Client: Which surface does this nanobody cover on its target, a SAM-dependent methyltransferase from Actinomycetes, or possibly one domain of it?

The target sequence is: MYDYLLGGVENYASDRAACAQLLELAPSAASVVRNSRAFLHRAVRLLADEYGVDQFLDFGFGVPTRENVHEIARGFHPDARVVYVDTDPLAITHGRTILVEDEHTAVIDADITVIDQLLEHKDIHRLISPHRPTAALFSSVLHCVPDSGDPRRLIQRVTDHLAPGSFVVLSHLVSDQPAFRDQVTELMGDLTAGQWGRCRAPHEVDAYLAGMHLLPPGLADVRDWRPDSQLSPRQDSEEWTSWGGVARA

The starting nanobody is: QVQLVESGGGLVQAGDSLTLSCAASGRTSSTKTMGWFRQHPGKEREFVASISWGGGYTYYADSVKGRFTISRDDVKNMVYLQMNSLKPEDTAVYYCAASVLSTYRLVEEYVSYWGQGTQVTVSS

Folding the sequences together gives this model.
Amino acid sequence: MYDYLLGGVENYASDRAACAQLLELAPSAASVVRNSRAFLHRAVRLLADEYGVDQFLDFGFGVPTRENVHEIARGFHPDARVVYVDTDPLAITHGRTILVEDEHTAVIDADITVIDQLLEHKDIHRLISPHRPTAALFSSVLHCVPDSGDPRRLIQRVTDHLAPGSFVVLSHLVSDQPAFRDQVTELMGDLTAGQWGRCRAPHEVDAYLAGMHLLPPGLADVRDWRPDSQLSPRQDSEEWTSWGGVARA
Amino acid sequence: QVQLVESGGGLVQAGDSLTLSCAASGRTSSTKTMGWFRQHPGKEREFVASISWGGGYTYYADSVKGRFTISRDDVKNMVYLQMNSLKPEDTAVYYCAASVLSTYRLVEEYVSYWGQGTQVTVSS
Repeated sequence: MYDYLLGGVENYASDRAACAQLLELAPSAASVVRNSRAFLHRAVRLLADEYGVDQFLDFGFGVPTRENVHEIARGFHPDARVVYVDTDPLAITHGRTILVEDEHTAVIDADITVIDQLLEHKDIHRLISPHRPTAALFSSVLHCVPDSGDPRRLIQRVTDHLAPGSFVVLSHLVSDQPAFRDQVTELMGDLTAGQWGRCRAPHEVDAYLAGMHLLPPGLADVRDWRPDSQLSPRQDSEEWTSWGGVARA
Repeated sequence: QVQLVESGGGLVQAGDSLTLSCAASGRTSSTKTMGWFRQHPGKEREFVASISWGGGYTYYADSVKGRFTISRDDVKNMVYLQMNSLKPEDTAVYYCAASVLSTYRLVEEYVSYWGQGTQVTVSS
């Protein structure tokens, strides 16, 4: 069944009740998740095809789908290497079954907020060469990191570990309505027992990419980020959306 | 189709203020991001400021932060650039620009519509 929780959580009975509460506050949640994943796929394709990127770190990969990062990348580079990182037990269980197809993919059960320890993981050393550009993917994951976890520092620590000229792909839940940001943050904090950060404003997300070169069109509503067709995807409502961009460190 | 017409340019003294206006006509509801670029003599066009539909997000080039304010009246289909504390370095042709994309700031490659430009000259 269709997963309504952001970040690809599997559909449990308790997850259905949580999804219903979220959808009552944010009717667009399902479309926001779909649009963010479509953006991730376009960004991975761009980097693999036009920039020759064949190494990926996918932070917060969620539930595996019909087309995953390594499958997209291997359409251009048959030996592309992908390390998938999540801490959700369901994502890890499904990821190890579905995403680990050979020695060039790995799934790490880790908390991104313990970033220095994560970056020393044996599978990252094995699969991610420090001598070739890598794409670090922060798709729909940093909203789970509170401000005290310093999302900008997490990105910087990752890019410092990677080869010069590596890329960051970012998407984030945003709203220009302060009341909505507070309401959804409180709801998700309650539903996740504090395992959530917050919904942010566009200027806050822009600050996480400070000092990097944004590929055109820069930070944008993901629906407008280099779309495949003239028809923009729709949302049921506009209380929030996903904004994303691709930056070169 | 959207047409953009700038007005309000001219010659001013350093330290003066000036307001540029941009009147949009046509299918203006499609202009999700609007703003201003400028072109100094002999140089490439550079970004100045942008504003989202409804005014929720604004973004400024570092060279104009704190001195320039962009605003938007979606009922009248007008975009304004209030320029305070003008310097000789602000001398340029100023272009109104609009994009059909929702971006944090305007990127020249993704501008859909341009105005004709209006000259601003700041004498010392």

Consultant: It covers a patch of helix, loop and strand where the target's Pro202, Pro216, Pro217, Leu219 and Trp243 offer nonpolar surface beside the acidic Asp206, Asp221 and Asp224. The binder reaches it mainly through CDR3. Numbering is sequential along each chain, not by an antibody scheme. All structures and binding outcomes here are predicted, not measured.

Client: With that design as the baseline, what does Val107→Gly do? This CDR3 valine only grazes the target's Pro217.

Consultant: It is predicted to diminish binding sharply, and no reliable placement emerges. So light a contact hardly explains that. Glycine's flexibility may loosen the loop.

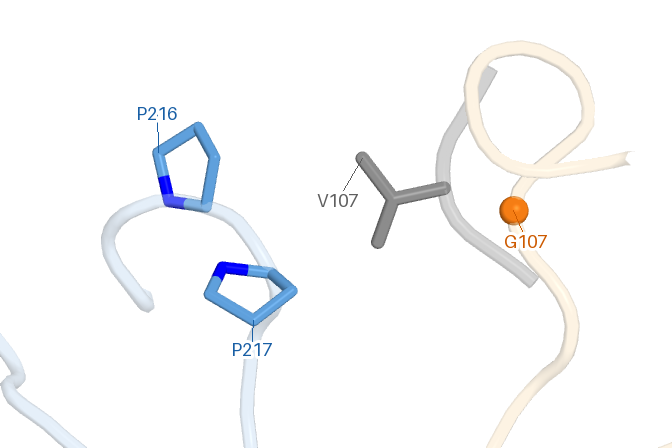
Val107→Gly near the target's Pro216 and Pro217, with the old side chain gray, the new residue orange and target residues blue. Dashes in these pictures mark polar contacts in a single prediction; the text follows the consensus of the predictions, so the two can differ.

Client: What about Tyr57→Trp in CDR2, where the tyrosine lies against the target's Asp176, Pro202 and Trp243?

Consultant: Predicted binding is improved, and this variant becomes the baseline. Tryptophan meets the same residues, so its broader ring probably covers the proline and the target's tryptophan more fully.

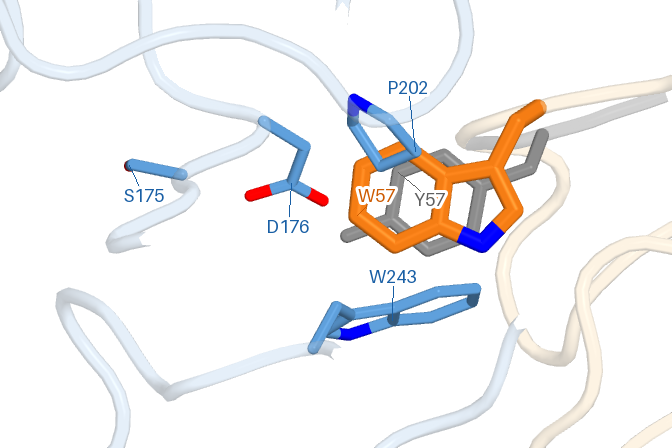
Tyr57→Trp beside the target's Asp176, Pro202 and Trp243.

Client: And if that tryptophan, against Asp176, Pro202 and Trp243, is replaced through Trp57→Glu?

Consultant: The variant is far less likely to bind, by the model, and its position is uncertain. Glutamate removes the aromatic face and brings negative charge toward Asp176, both plausible costs. Trp57 stays.

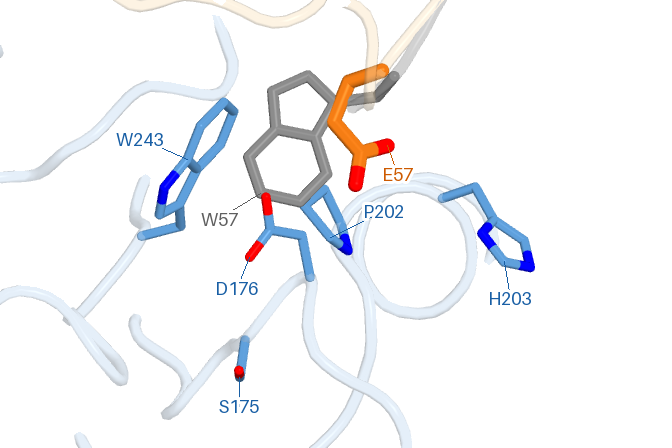
Trp57→Glu laid onto the earlier design's pose, near the target's Asp176, Pro202 and Trp243.

Client: The binder's Thr103, in CDR3, rests on the target's Ala220. How does Thr103→Ser fare?

Consultant: It is predicted to bind much worse, with no dependable fit. Serine keeps the hydroxyl but lacks the methyl group, which may fill a small space or steady the backbone.

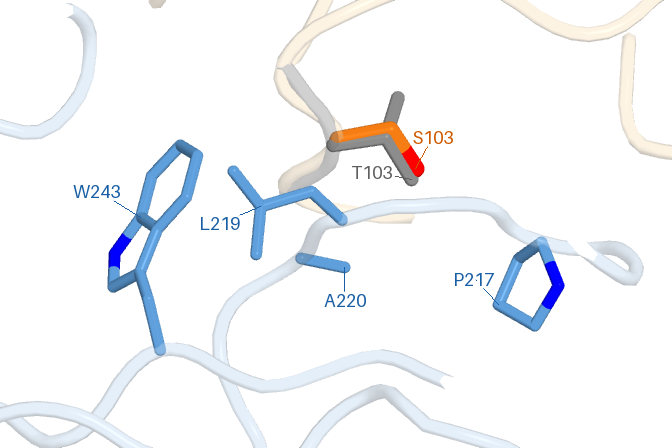
Thr103→Ser near the target's Pro217, Leu219 and Ala220.

Client: Next door, Ser102 hydrogen-bonds backbone to backbone with the target's Asp221 and makes a backbone hydrogen bond to Asp224. What follows from Ser102→Arg?

Consultant: The mutation is predicted to boost binding, and it joins Trp57 in the baseline. Arginine keeps those bonds, lies along both aspartates and forms a salt bridge with Asp224. The binder's Lys32, in CDR1, loses its own bridge to Asp224, while its Trp53, in CDR2, gains contact with the target's Trp243. A long, positive side chain seems to suit this acidic spot, despite the like charge of the target's nearby Arg223.

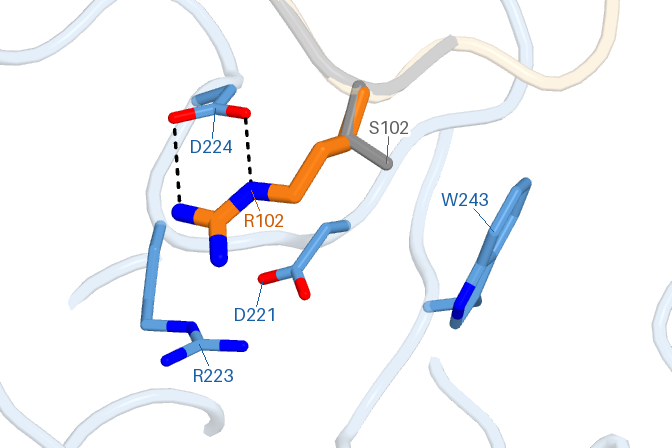
Ser102→Arg among the target's Asp221, Arg223, Asp224 and Trp243.

Client: Tyr104 in CDR3 touches the target's Pro202, His203, Asp206, Leu219 and Trp243, and its backbone hydrogen-bonds to that of Leu219. What about Tyr104→Phe?

Consultant: Predicted binding is greatly reduced, and the complex is poorly defined. Only the hydroxyl is removed, so it apparently matters. It might suit the polar His203 and Asp206, though the contacts show no specific bond from it.

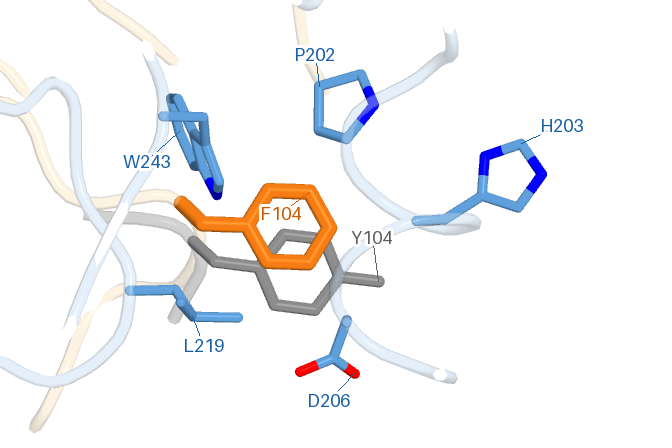
Tyr104→Phe with the target's Pro202, His203, Asp206, Leu219 and Trp243.

Client: The binder's Arg102 lies along Asp221 and forms a salt bridge with Asp224. What happens with Arg102→Tyr?

Consultant: That is predicted to be very damaging. Tyrosine keeps the backbone bonds and touches Asp221, but loses the salt bridge and packing with Asp224. Lys32 regains its bridge, and Trp53 leaves Trp243. A neutral ring seems a poor substitute for arginine's charge and reach.

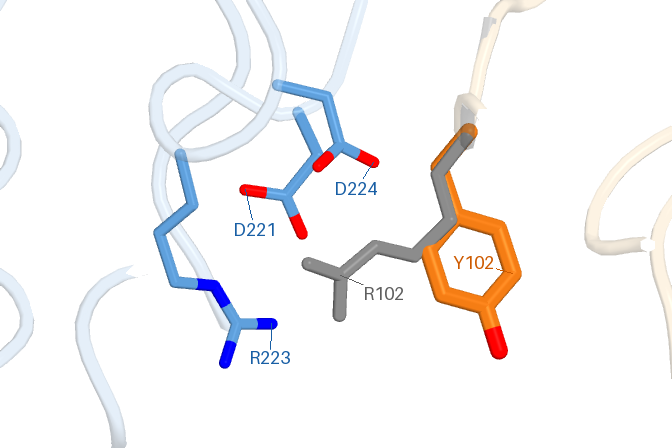
Arg102→Tyr beside the target's Asp221, Arg223 and Asp224.

Client: Farther along CDR3, Tyr110 sits against the target's Pro216 and Pro217. How about Tyr110→Arg?

Consultant: The model finds binding much less likely and cannot place the nanobody with confidence. Aromatic rings stack well on prolines, and a flexible, charged chain probably cannot supply the same flat cover.

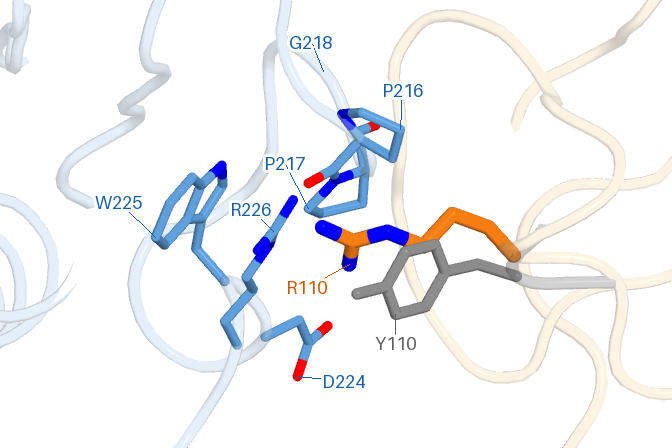
Tyr110→Arg laid onto the earlier design's pose, near the target's Pro216, Pro217 and Arg226.

Client: The target's Asp206 is among the residues that the binder's Tyr104 touches. What does Tyr104→Arg give?

Consultant: A steep drop in predicted binding, with no trustworthy arrangement. Arginine could in principle pair with the aspartate, but that apparently cannot replace a ring fitted among Pro202, Leu219 and Trp243.

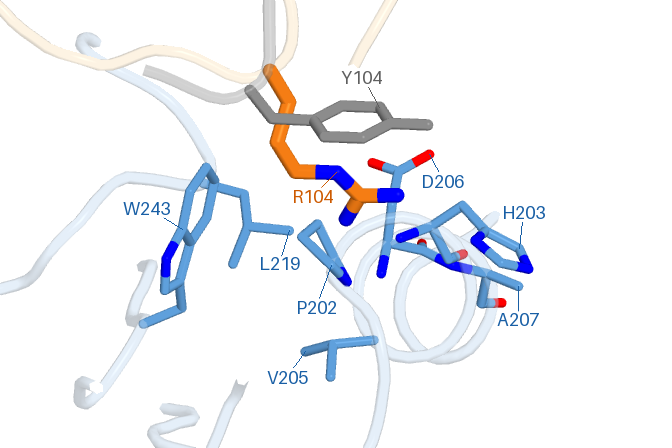
Tyr104→Arg laid onto the earlier design's pose, near the target's Pro202, Asp206, Leu219 and Trp243.

Client: Leu101 in CDR3 leans on the target's Asp224. What is the effect of Leu101→Pro?

Consultant: The variant is predicted to bind far worse, and its docking is unresolved. Proline restricts the backbone, which may distort the adjoining stretch where the binder's Arg102 and Tyr104 make their hydrogen bonds.

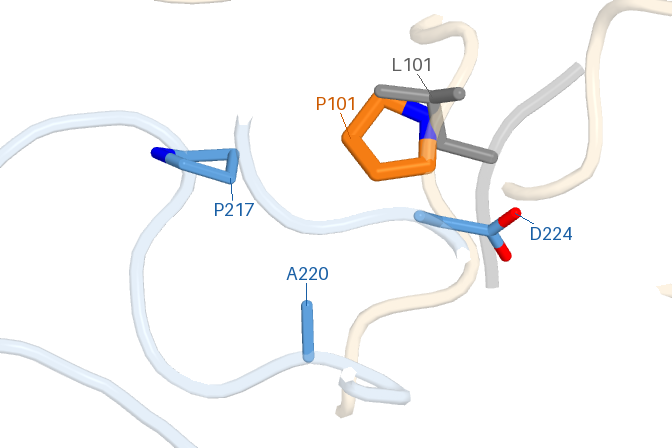
Leu101→Pro near the target's Pro217, Ala220 and Asp224.

Client: And Leu101→Ile, at that same contact with Asp224?

Consultant: It is predicted to be tolerated, with essentially no change, so the baseline keeps leucine. Isoleucine touches Pro217 as well as Asp224. The binder's Arg102 gains a salt bridge with Asp221, and Thr103 hydrogen-bonds to the backbone of Pro217 and Leu219. However, packing is lost between Trp53 and Trp243, Arg102 and Asp224, and Thr103 and Ala220. These shifts seem to cancel out.

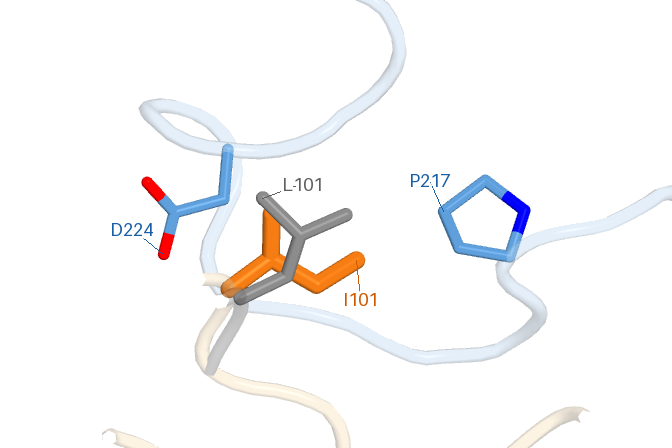
Leu101→Ile beside the target's Pro217 and Asp224.

Client: What about Tyr104→Lys, where the tyrosine lies between the target's Leu219, Trp243 and the helix bearing Asp206?

Consultant: Predicted binding falls heavily, and no clear binding mode appears. As with arginine, positive charge does not seem to compensate for the ring, and burying lysine against nonpolar neighbours is probably costly.

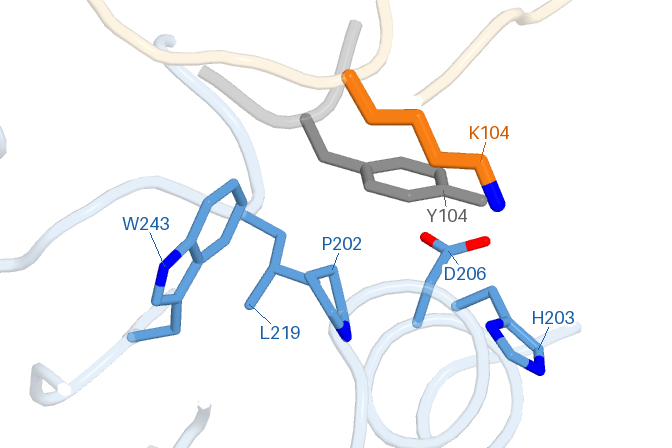
Tyr104→Lys laid onto the earlier design's pose, near the target's Pro202, Asp206, Leu219 and Trp243.

Client: How does Tyr104→Thr do, given the tyrosine's reach to the target's His203 and Asp206?

Consultant: It is much less likely to bind, by the model, and the orientation is unsettled. Threonine has a hydroxyl, but holds it close to the backbone, probably leaving most of tyrosine's space empty.

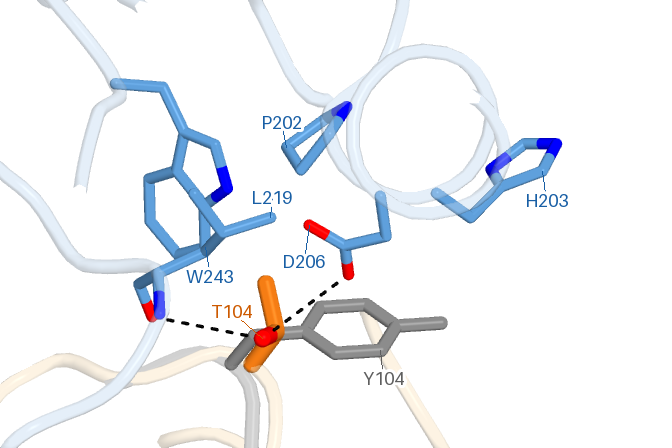
Tyr104→Thr with the target's Pro202, His203, Asp206, Leu219 and Trp243.

Client: The tyrosine also meets the nonpolar Pro202, Leu219 and Trp243. What comes of Tyr104→Ile?

Consultant: The mutation is predicted to be severely damaging, leaving no credible complex. Together with phenylalanine, this suggests that hydrophobicity alone is insufficient. Isoleucine lacks both the flat ring and the polar tip.

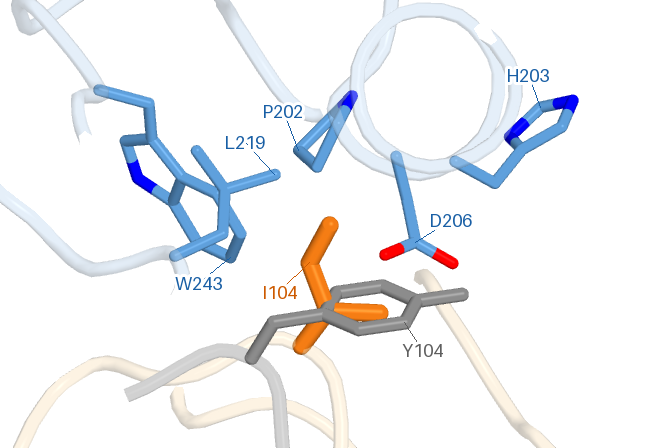
Tyr104→Ile among the target's Pro202, His203, Asp206, Leu219 and Trp243.

Client: And Tyr104→Glu, replacing the ring that touches the target's His203 and Asp206?

Consultant: Predicted binding is strongly reduced, with the placement in doubt. Glutamate gives up the aromatic packing and may also be repelled by Asp206. The baseline retains Tyr104.

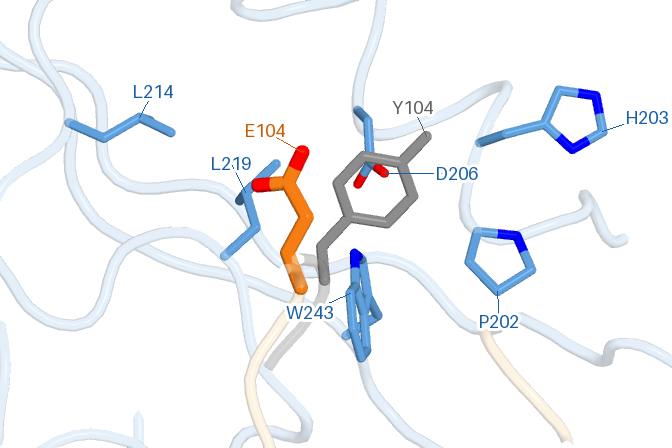
Tyr104→Glu near the target's His203, Asp206, Leu219 and Trp243.

Client: What does Arg102→His do, where the arginine pairs with the target's Asp224 and lies along Asp221?

Consultant: It is predicted to diminish binding considerably. Histidine preserves the backbone bonds and touches Asp221 and Trp243, but forms no salt bridge. As with tyrosine here, Lys32 returns to Asp224 and Trp53 parts from Trp243. Histidine is shorter and mostly uncharged at neutral pH, which likely explains why it cannot stand in for arginine.

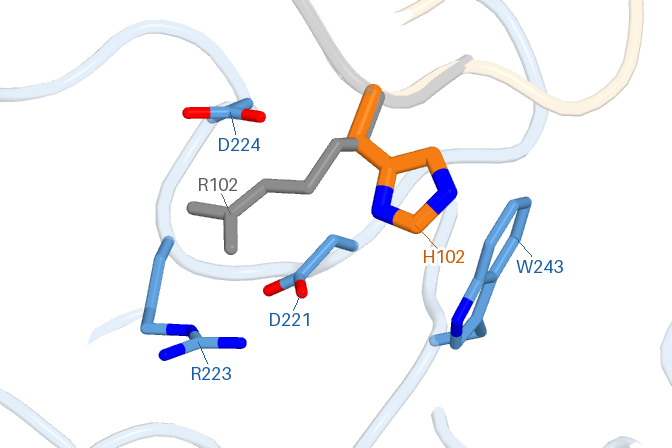
Arg102→His with the target's Asp221, Arg223, Asp224 and Trp243.

Client: How about Thr103→Trp, at the binder's contact with the target's Ala220?

Consultant: That variant is predicted to bind far worse, without a convincing fit. The large ring may crowd the target's loop. Since serine also fares badly, the position appears to call for something close to threonine in size and shape.

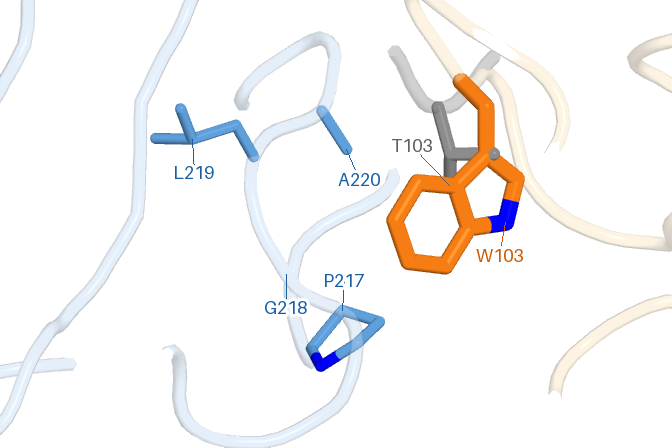
Thr103→Trp near the target's Pro217, Gly218, Leu219 and Ala220.

Client: Which design comes out best overall?

Consultant: The one carrying Tyr57→Trp and Ser102→Arg. It is predicted to bind much better than the starting nanobody, though confidence in its interface is only moderate.

Its sequence is: QVQLVESGGGLVQAGDSLTLSCAASGRTSSTKTMGWFRQHPGKEREFVASISWGGGWTYYADSVKGRFTISRDDVKNMVYLQMNSLKPEDTAVYYCAASVLRTYRLVEEYVSYWGQGTQVTVSS

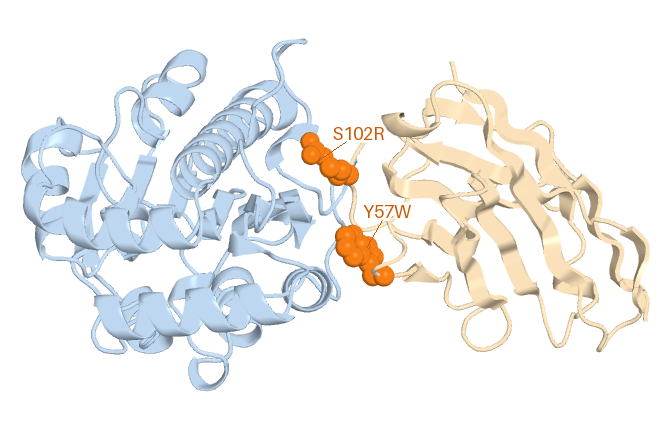
The whole final complex, with the target pale blue, the binder pale orange and the side chains that differ from the start as orange spheres.

Client: So what does this target want from a binder?

Consultant: The predictions favor a CDR3 that runs along the target's loop, with backbone hydrogen bonds to Leu219 and Asp221. On the binder, they favor tyrosine at 104, with both ring and hydroxyl, in the partly polar site between Pro202, Asp206 and Trp243. Position 102 does best with arginine reaching Asp224, and 57 with tryptophan covering Pro202 and Trp243, the latter also touched by Trp53. Val107 and Tyr110 are worth keeping over Pro216 and Pro217, as is Thr103 against Ala220, while 101 accepts leucine or isoleucine.

The predictions argue against swapping the aromatics at 57, 104 or 110 for the charged residues tried, putting tyrosine or histidine at 102, and shrinking or greatly enlarging 103. They also disfavor proline at 101 and glycine at 107, which may disturb the shape of the loop.